Biochemist: The target is a DUF4314 domain-containing protein, with this sequence: MDAKIFNNLKIIYPVGTKVRLVKMDDPHPVPKGTLGTVIGVDDIGSLLVKWENGSCLNVLYGIDIVEKVK

The starting antibody Fv is: VH: QVQLQQSGPRLVRPSQTLSLTCAISGDSISNSTDLWSWIRQSPSRGLEWLGRTYYRSRWLNEYAVSVKSRITVNPDTSRNQFTLQLNSVTPEDTALYYCARLARLDRSLVFDYWGQGTLVTVSS VL: QSALTQPASVSGSPGQSITISCTGTSSNIGGNYPVTWYQQHPDKAPKVLLYYNSRRPSGVSSRFSGSKSGNTASLTISGLQAEDQADYHCSSSSSGSPRVFGGGTKLTVL

The two are predicted to dock like this:
């Protein structure tokens, strides 16, 4: 993990940031378009998200894709 | 294949410093983004995370609140190892000490490789 | 005190199913932090049994399953076998602490 990317994630996605899932590379993904709220960033540069559908799946930076929403 | 080999004394007197070394083979501490950790185990407290050292453009450390005034974890890149120093030990520090690598498995962080463990007794 | 609460011991007979609980707070398990389970046989280091609440690494039997609801994670072992006799540890991360563990559960197979 590049330290610049790791440090920037907390700035880009502070706790409370609203996101929408665009793409998730997982056998049982959060569905595209699902809304969620960022609750933190972990040690491998993943976003911890509370999804509105109840999912607990994190977002892997550089693999999965989310977009910020209002 | 990654292996972690521990070394260090098994008996330490109260008020002295506990020092352990974890040698790494099959991976490079200086070229890894993994987190190099110390964990201890006792019957009364179970597994207890103590601290870690890891590289993110510079070497960083994080320590458990319970020991942070007494603990130091240092990398030794020339020997591909890392160390634990725990100062001012008491009998409550008697435990089985492990080094372990915290690394990504799929979407999670896990301790995937552990040293063999070193039972350290603190006694006069 | 361990950050995550596990029963100290559980027991079962071969062929039965047993469940080991791991209860935390909204700061860890309840806050969507994933749970990892470790199995530890006597005189051995722990090894990953389940990760991300319920996922199995290659080589781990489907007899081991996991779930999470609210502040509690559960490990279920079906078709209990003698080699399942071991210590079981849950772990998570937490807001404000990089790694937390349960106190461990000793499983006895009778």
């Amino acid at each position: 993990m590049d330290a610049k990317i790791f440090n920037n994630l907390k700035i880009i996605y502070p706790v409370g940031t609203k996101v929408r899932l665009v793409k998730m590379d997982d056998p049982h993904p959060v569905p595209k378009g699902t809304l969620g709220t960022v609750i933190g960033v972990d040690d491998i540069g993943s976003l911890l998200v509370k999804w509105e559908n109840g999912s607990c799946l994190n977002v892997l930076y550089g693999i999965d894709i989310v977009e910020k929403v209002k | 294949q990654v292996q972690l080999q521990q070394s260090g004394p098994r008996l330490v007197r109260p008020s002295q410093t506990l020092s352990l070394t974890c040698a790494i083979s099959g991976d490079s501490i200086s070229n890894s983004t993994d987190l190099w950790s110390w964990i201890r185990q006792s019957p009364s407290r179970g597994l207890e995370w103590l601290g870690r050292t890891y590289y993110r453009s510079r070497w960083l450390n994080e320590y458990a609140v319970s020991v942070k005034s007494r603990i130091t974890v240092n990398p030794d890149t020339s020997r591909n190892q890392f160390t634990l120093q725990l100062n001012s030990v008491t009998p409550e520090d008697t435990a089985l000490y492990y080094c372990a690598r915290l690394a990504r498995l799929d979407r999670s962080l896990v301790f995937d490789y552990w040293g063999q463990g070193t039972l350290v007794t603190v006694s006069s | 005190q361990s950050a995550l609460t596990q029963p100290a011991s559980v027991s079962g007979s071969p062929g039965q199913s047993i469940t080991i609980s791991c209860t935390g707070t909204s700061s860890n398990i309840g806050g969507n932090y994933p749970v990892t389970w470790y199995q530890q046989h006597p005189d051995k280091a722990p090894k990953v049994l389940l990760y991300y609440n319920s996922r199995r690494p290659s080589g781990v039997s489907s007899r081991f399953s996991g779930s999470k609801s609210g502040n509690t994670a559960s490990l279920t072992i079906s078709g209990l076998q003698a080699e399942d006799q071991a210590d079981y540890h849950c772990s998570s991360s937490s807001s404000g602490s990089p790694r937390v563990f349960g106190g461990g559960t000793k499983l006895t197979v009778l």

Structural biologist: All the structures and binding effects we discuss are predictions, and none is a measurement.

Biochemist: Numbering each chain sequentially, with H: for heavy, L: for light and no prefix for the target, what do R to M at position H:56 and R to I at position H:104 do?

Structural biologist: Computed binding goes down. In the parent, H:R56 in CDR-H2 rests against A3 and hydrogen-bonds to the D43 backbone, while H:R104 in CDR-H3 lies on I44. Neither new side chain can donate a hydrogen bond, but the mutant has no reliable pose, so the cause is unclear.

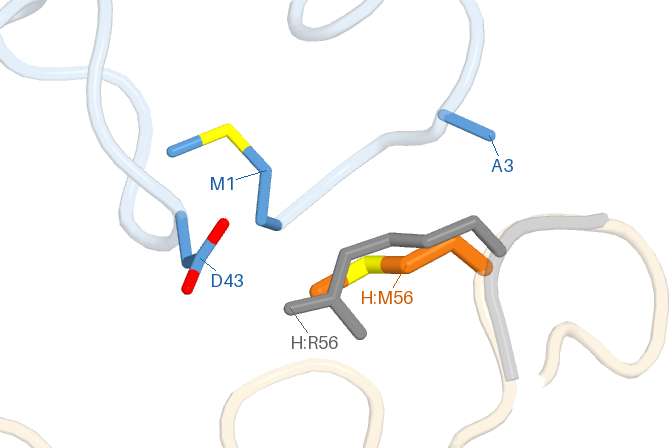
R to M at position H:56, overlaid on the parent's pose, with the old side chain gray, the new one orange and target M1, A3 and D43 blue. Dashes in these pictures mark polar contacts in a single prediction; only those that persist from model to model count as bonds in the text.

Biochemist: What about R to Y at position L:99?

Structural biologist: Computed binding is essentially unchanged, and the parent stays. L:R99 in CDR-L3 forms a salt bridge with D43, whereas tyrosine finds no lasting contact. L:N32 also loses its hydrogen bond to the V49 backbone, so both interactions seem dispensable.

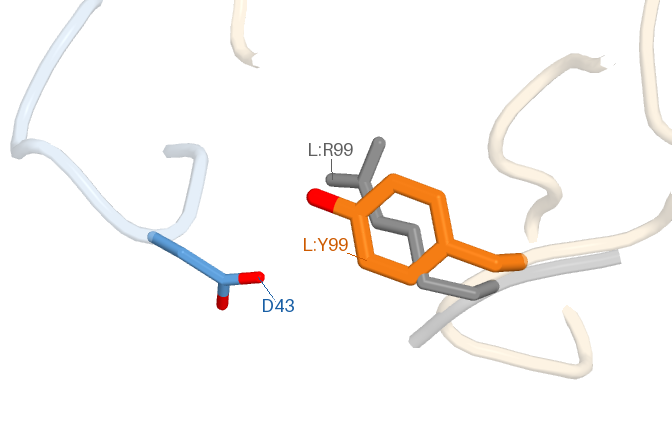
R to Y at position L:99, beside target D43.

Biochemist: And R to Y at position H:52 with R to K at position L:55?

Structural biologist: That mutant is predicted to bind far more weakly and cannot be placed with confidence. In the parent, H:R52 in CDR-H2 pairs with D43, and L:R55 in CDR-L2 with D26. Tyrosine removes one charge and lysine shortens the other's reach; either could be responsible.

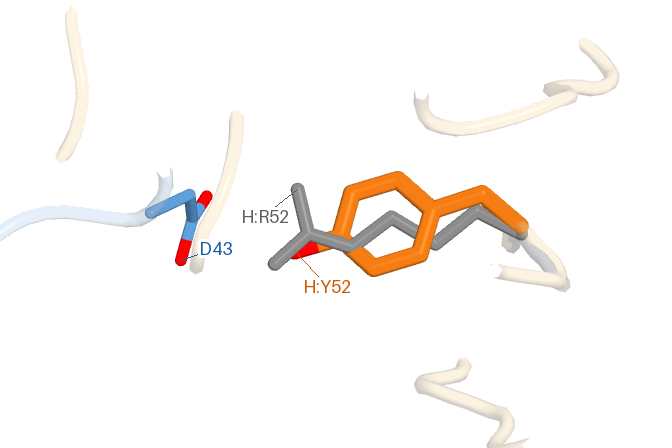
R to Y at position H:52, overlaid on the parent's pose near target D43.

Biochemist: What does R to S at position L:55 do alone?

Structural biologist: Computed binding goes down sharply, with no dependable pose. Serine is short and neutral and cannot replace the salt bridge to D26, which suggests that this bridge matters much more than the one from L:R99.

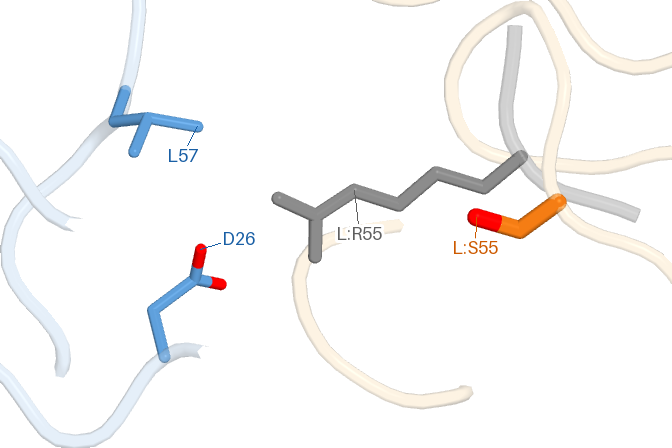
R to S at position L:55, with target D26 and L57.

Biochemist: How about L to A at position H:109 with S to T at position L:97?

Structural biologist: Computed binding goes up, and this mutant becomes the parent. H:L109 in CDR-H3 touches D43 and I44, while alanine touches only I44, perhaps easing crowding beside the aspartate. Neither residue at L:97 in CDR-L3 holds a contact, though this pair alone cannot assign the credit.

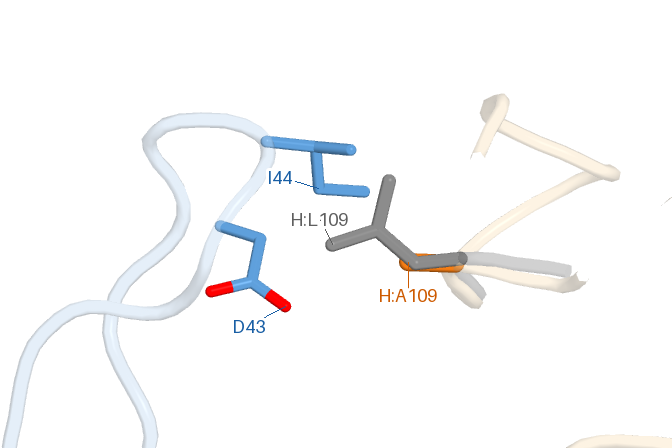
L to A at position H:109, with target D43 and I44.

Biochemist: On that parent, what follows from R to F at position H:56 and R to N at position H:107?

Structural biologist: Much weaker predicted binding. H:R56 touches only A3 here, but H:R107 in CDR-H3 forms salt bridges with D26 and D64, hydrogen-bonds to the D25 and N58 backbones, and lies against M24, D26 and L60. Asparagine probably cannot sustain that network, although the mutant has no trustworthy pose and both mutations may contribute.

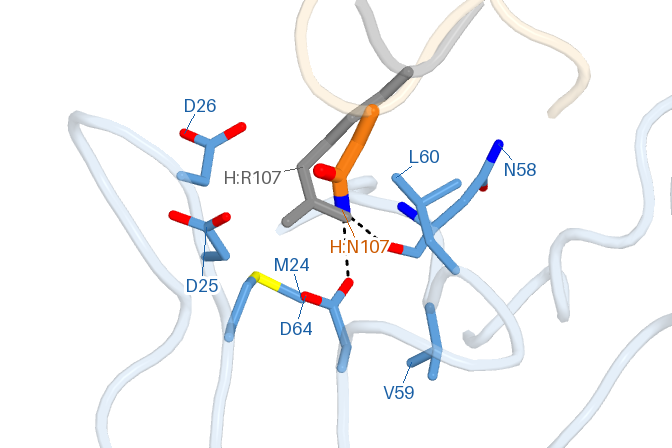
R to N at position H:107, with target M24, D25, D26, N58, L60 and D64.

Biochemist: Take R to Y at position H:52 with R to T at position H:107.

Structural biologist: Computed binding goes down steeply, leaving no convincing pose. The arginines that pair with D43, D26 and D64 both become neutral, so lost charge pairing is a plausible cause.

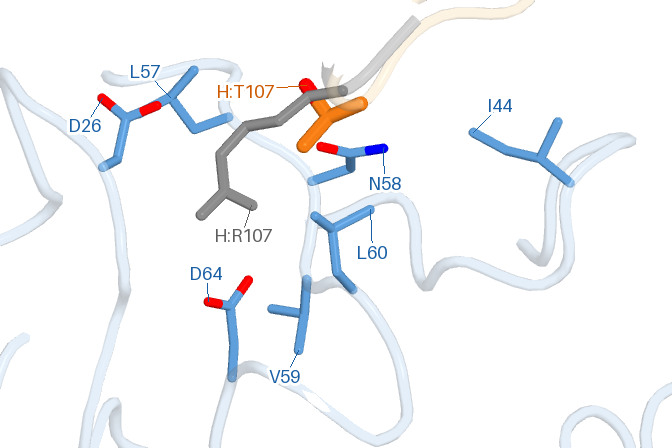
R to T at position H:107, overlaid on the parent's pose near target D26, N58, L60 and D64.

Biochemist: And L to T at position H:102 with R to T at position L:55?

Structural biologist: This one is predicted to bind much more weakly. In the parent, H:L102 in CDR-H3 sits against D43 and L:R55 pairs with D26. The new contacts are uncertain, but the serine mutant suggests that losing L:R55 could be enough.

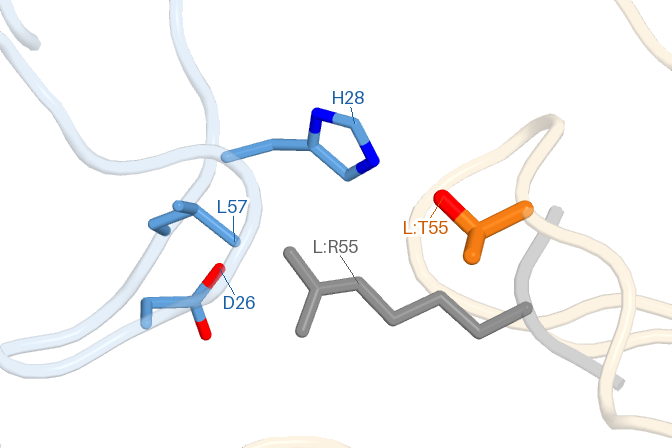
R to T at position L:55, with target D26, H28 and L57.

Biochemist: What about L to P at position H:35 with R to N at position L:55?

Structural biologist: Computed binding goes down a long way, and no clear pose emerges. H:L35 in CDR-H1 only grazes D43, but proline could distort the local backbone, while asparagine gives up the charge facing D26.

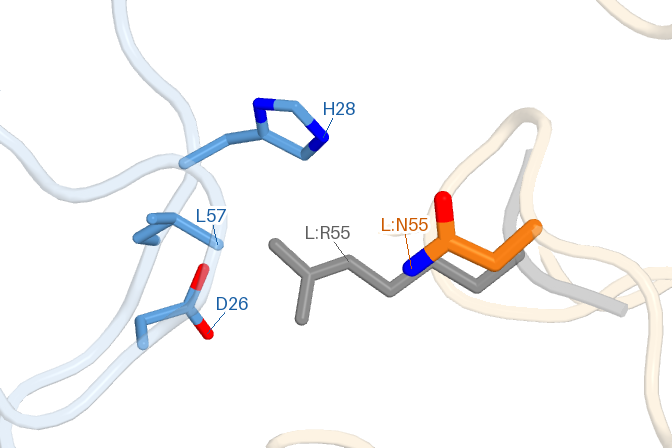
R to N at position L:55, with target D26, H28 and L57.

Biochemist: How do L to D at position H:60 and S to Y at position H:108 fare?

Structural biologist: The mutant is predicted to bind far more weakly. H:L60 in CDR-H2 has no stable contact, and aspartate merely brushes A3. Serine and tyrosine at H:108 in CDR-H3 both just skim I44, and H:R104 gains contact with target L60. These small shifts do not explain the loss.

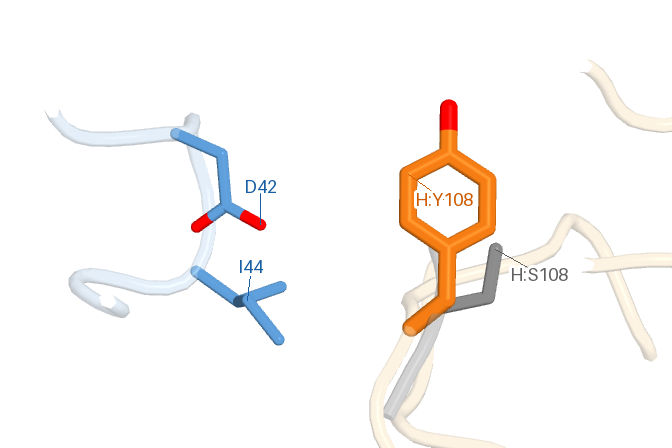
S to Y at position H:108, with target D42 and I44.

Biochemist: And N to E at position L:32 with R to Y at position L:99?

Structural biologist: Computed binding goes down. In CDR-L1, glutamate keeps asparagine's contact with C56 and adds I39 and a salt bridge to K50, while L:Y99 loses the bridge to D43. The tyrosine is harmless in the starting design, which casts suspicion on glutamate, though the parent differs. Extra negative charge may suit this acidic site poorly.

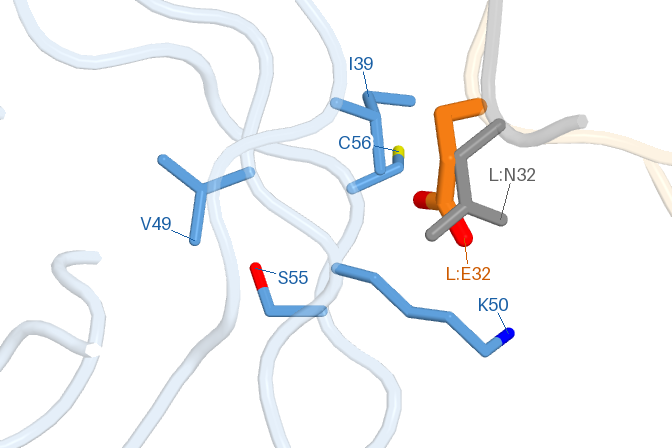
N to E at position L:32, with target I39, V49, K50 and C56.

Biochemist: What happens with R to S at position H:107 and S to F at position H:108?

Structural biologist: Computed binding goes down heavily, with no reliable placement. Serine cannot span D26 and D64 as arginine does, and a bulky ring at H:108, which previously only brushes I44, apparently offers no rescue.

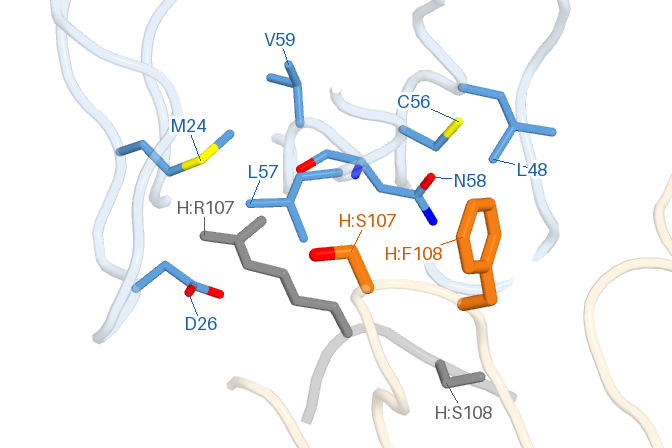
R to S at position H:107 and S to F at position H:108, with target M24, D26, L48 and N58.

Biochemist: Consider Y to I at position L:33 with R to N at position L:55.

Structural biologist: It is predicted to bind more weakly. Isoleucine in CDR-L1 preserves tyrosine's contact with L48, but asparagine loses the D26 salt bridge. H:D106 also no longer sits near the like-charged D26, which might help explain a milder loss than in the other L:55 mutants.

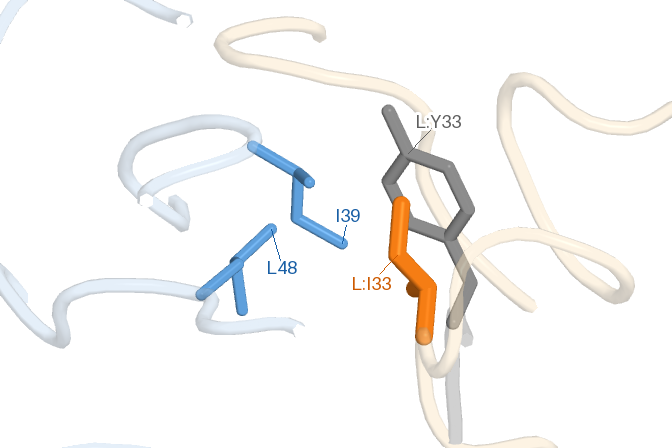
Y to I at position L:33, with target I39 and L48.

Biochemist: What about R to Y at position H:107 by itself?

Structural biologist: Computed binding goes down greatly, and the pose becomes uncertain. This isolates H:R107: a large side chain able to hydrogen-bond is seemingly not enough where D26 and D64 offer negative charge.

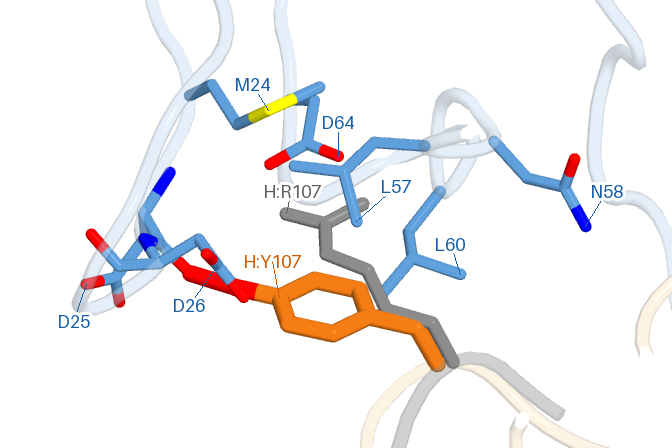
R to Y at position H:107, with target M24, D25, D26, N58, L60 and D64.

Biochemist: And R to N at position H:104?

Structural biologist: The prediction is much weaker binding, without a settled pose. H:R104 lies against I44 and makes no salt bridge, so its long hydrocarbon stem may be what the short, polar asparagine fails to replace.

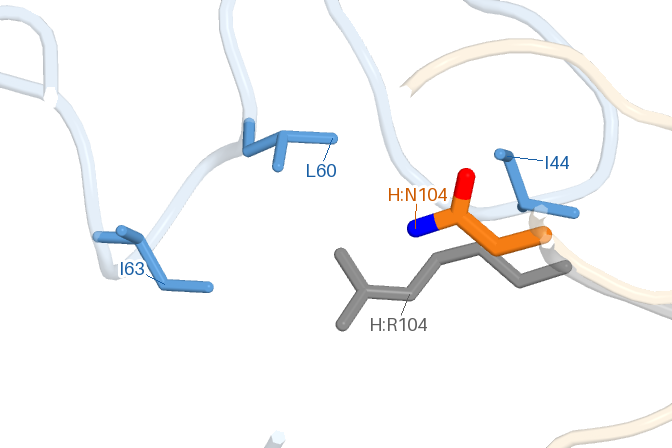
R to N at position H:104, with target I44, L60 and I63.

Biochemist: What does the reversal, T to S at position L:97, do?

Structural biologist: Computed binding holds about level, and the parent keeps threonine. Neither residue engages the target steadily. This points to H:A109 as the source of the earlier gain.

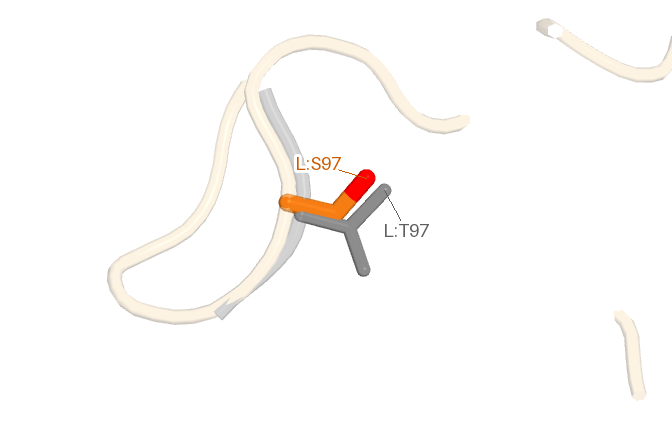
T to S at position L:97, with no target residue near enough to draw.

Biochemist: How about Y to H at position L:33?

Structural biologist: The mutant is predicted to bind more tightly and becomes the parent. The smaller ring still rests on L48, while its surroundings shift. L:N32 and L:Y52 gain hydrogen bonds to N58, as H:R107 loses its backbone bond to that residue and L:Y52 its packing there. H:R104 also leaves I44. The benefit may come from a better seating of the light chain.

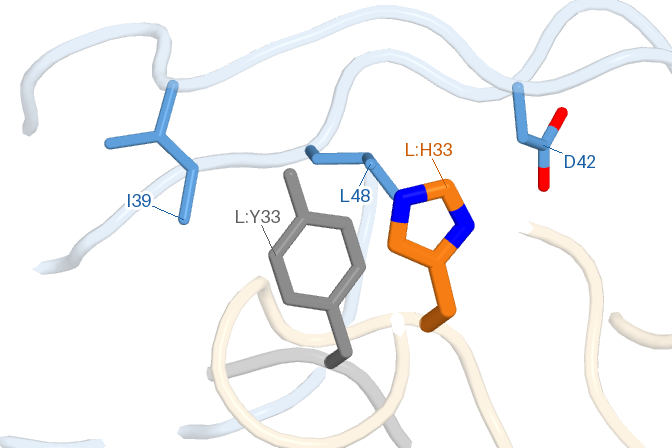
Y to H at position L:33, with target I39, D42 and L48.

Biochemist: And R to K at position H:56 with R to L at position H:104?

Structural biologist: Computed binding goes up, and both mutations are kept. H:K56 contacts M1 in place of arginine's A3 and F6. H:L104 lightly touches I44 and L60, where arginine grazes L60 and I63. H:R107 regains hydrogen bonds to N58 and L:H33 adds contact with D42, while L:N32 loses its bond to N58. Neither mutation can be credited separately.

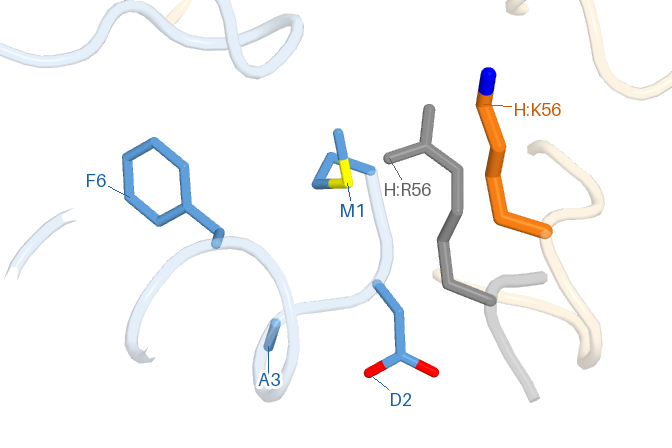
R to K at position H:56, with target M1, D2, A3 and F6.

Biochemist: Which design comes out best overall?

Structural biologist: That mutant, which carries H:K56, H:L104, H:A109, L:H33 and L:T97. It has a confidently modelled interface and is predicted to bind far more tightly than the starting design. Its sequence is: VH: QVQLQQSGPRLVRPSQTLSLTCAISGDSISNSTDLWSWIRQSPSRGLEWLGRTYYKSRWLNEYAVSVKSRITVNPDTSRNQFTLQLNSVTPEDTALYYCARLALLDRSAVFDYWGQGTLVTVSS VL: QSALTQPASVSGSPGQSITISCTGTSSNIGGNHPVTWYQQHPDKAPKVLLYYNSRRPSGVSSRFSGSKSGNTASLTISGLQAEDQADYHCSSSSSGTPRVFGGGTKLTVL

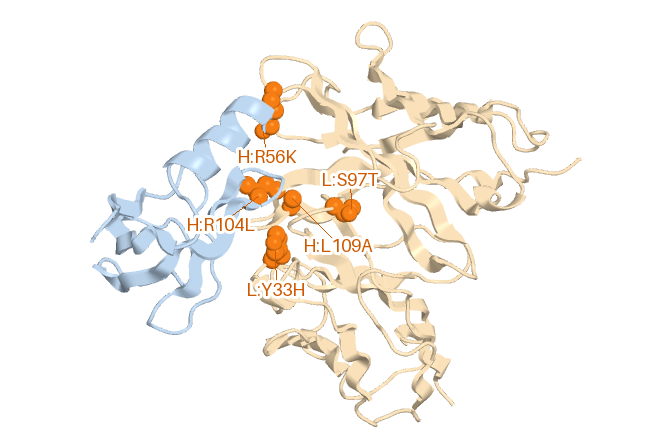
The final complex, with the target pale blue, the binder pale orange and side chains that differ from the start as orange spheres.

Biochemist: So what does this target want from a binder?

Structural biologist: The predictions favor arginines facing its aspartates: H:R107 at D26 and D64, L:R55 at D26, and probably H:R52 at D43, though that one is only changed alongside other mutations. L:R99 appears replaceable.

Around those anchors, they favor a small side chain at H:109 against I44 and histidine at L:33 against L48 and D42, with L:Y52 bonding to the C56 and N58 backbones. Lysine at H:56 with leucine at H:104 is favored too, but methionine with isoleucine is not in the starting design, so a hydrophobic residue at H:104 is no guarantee.

They argue against replacing H:R107 or L:R55 and against asparagine at H:104. Less certainly, since the evidence comes from paired mutations, they disfavor bulky rings at H:108 and added acidic residues, even one that gains a salt bridge.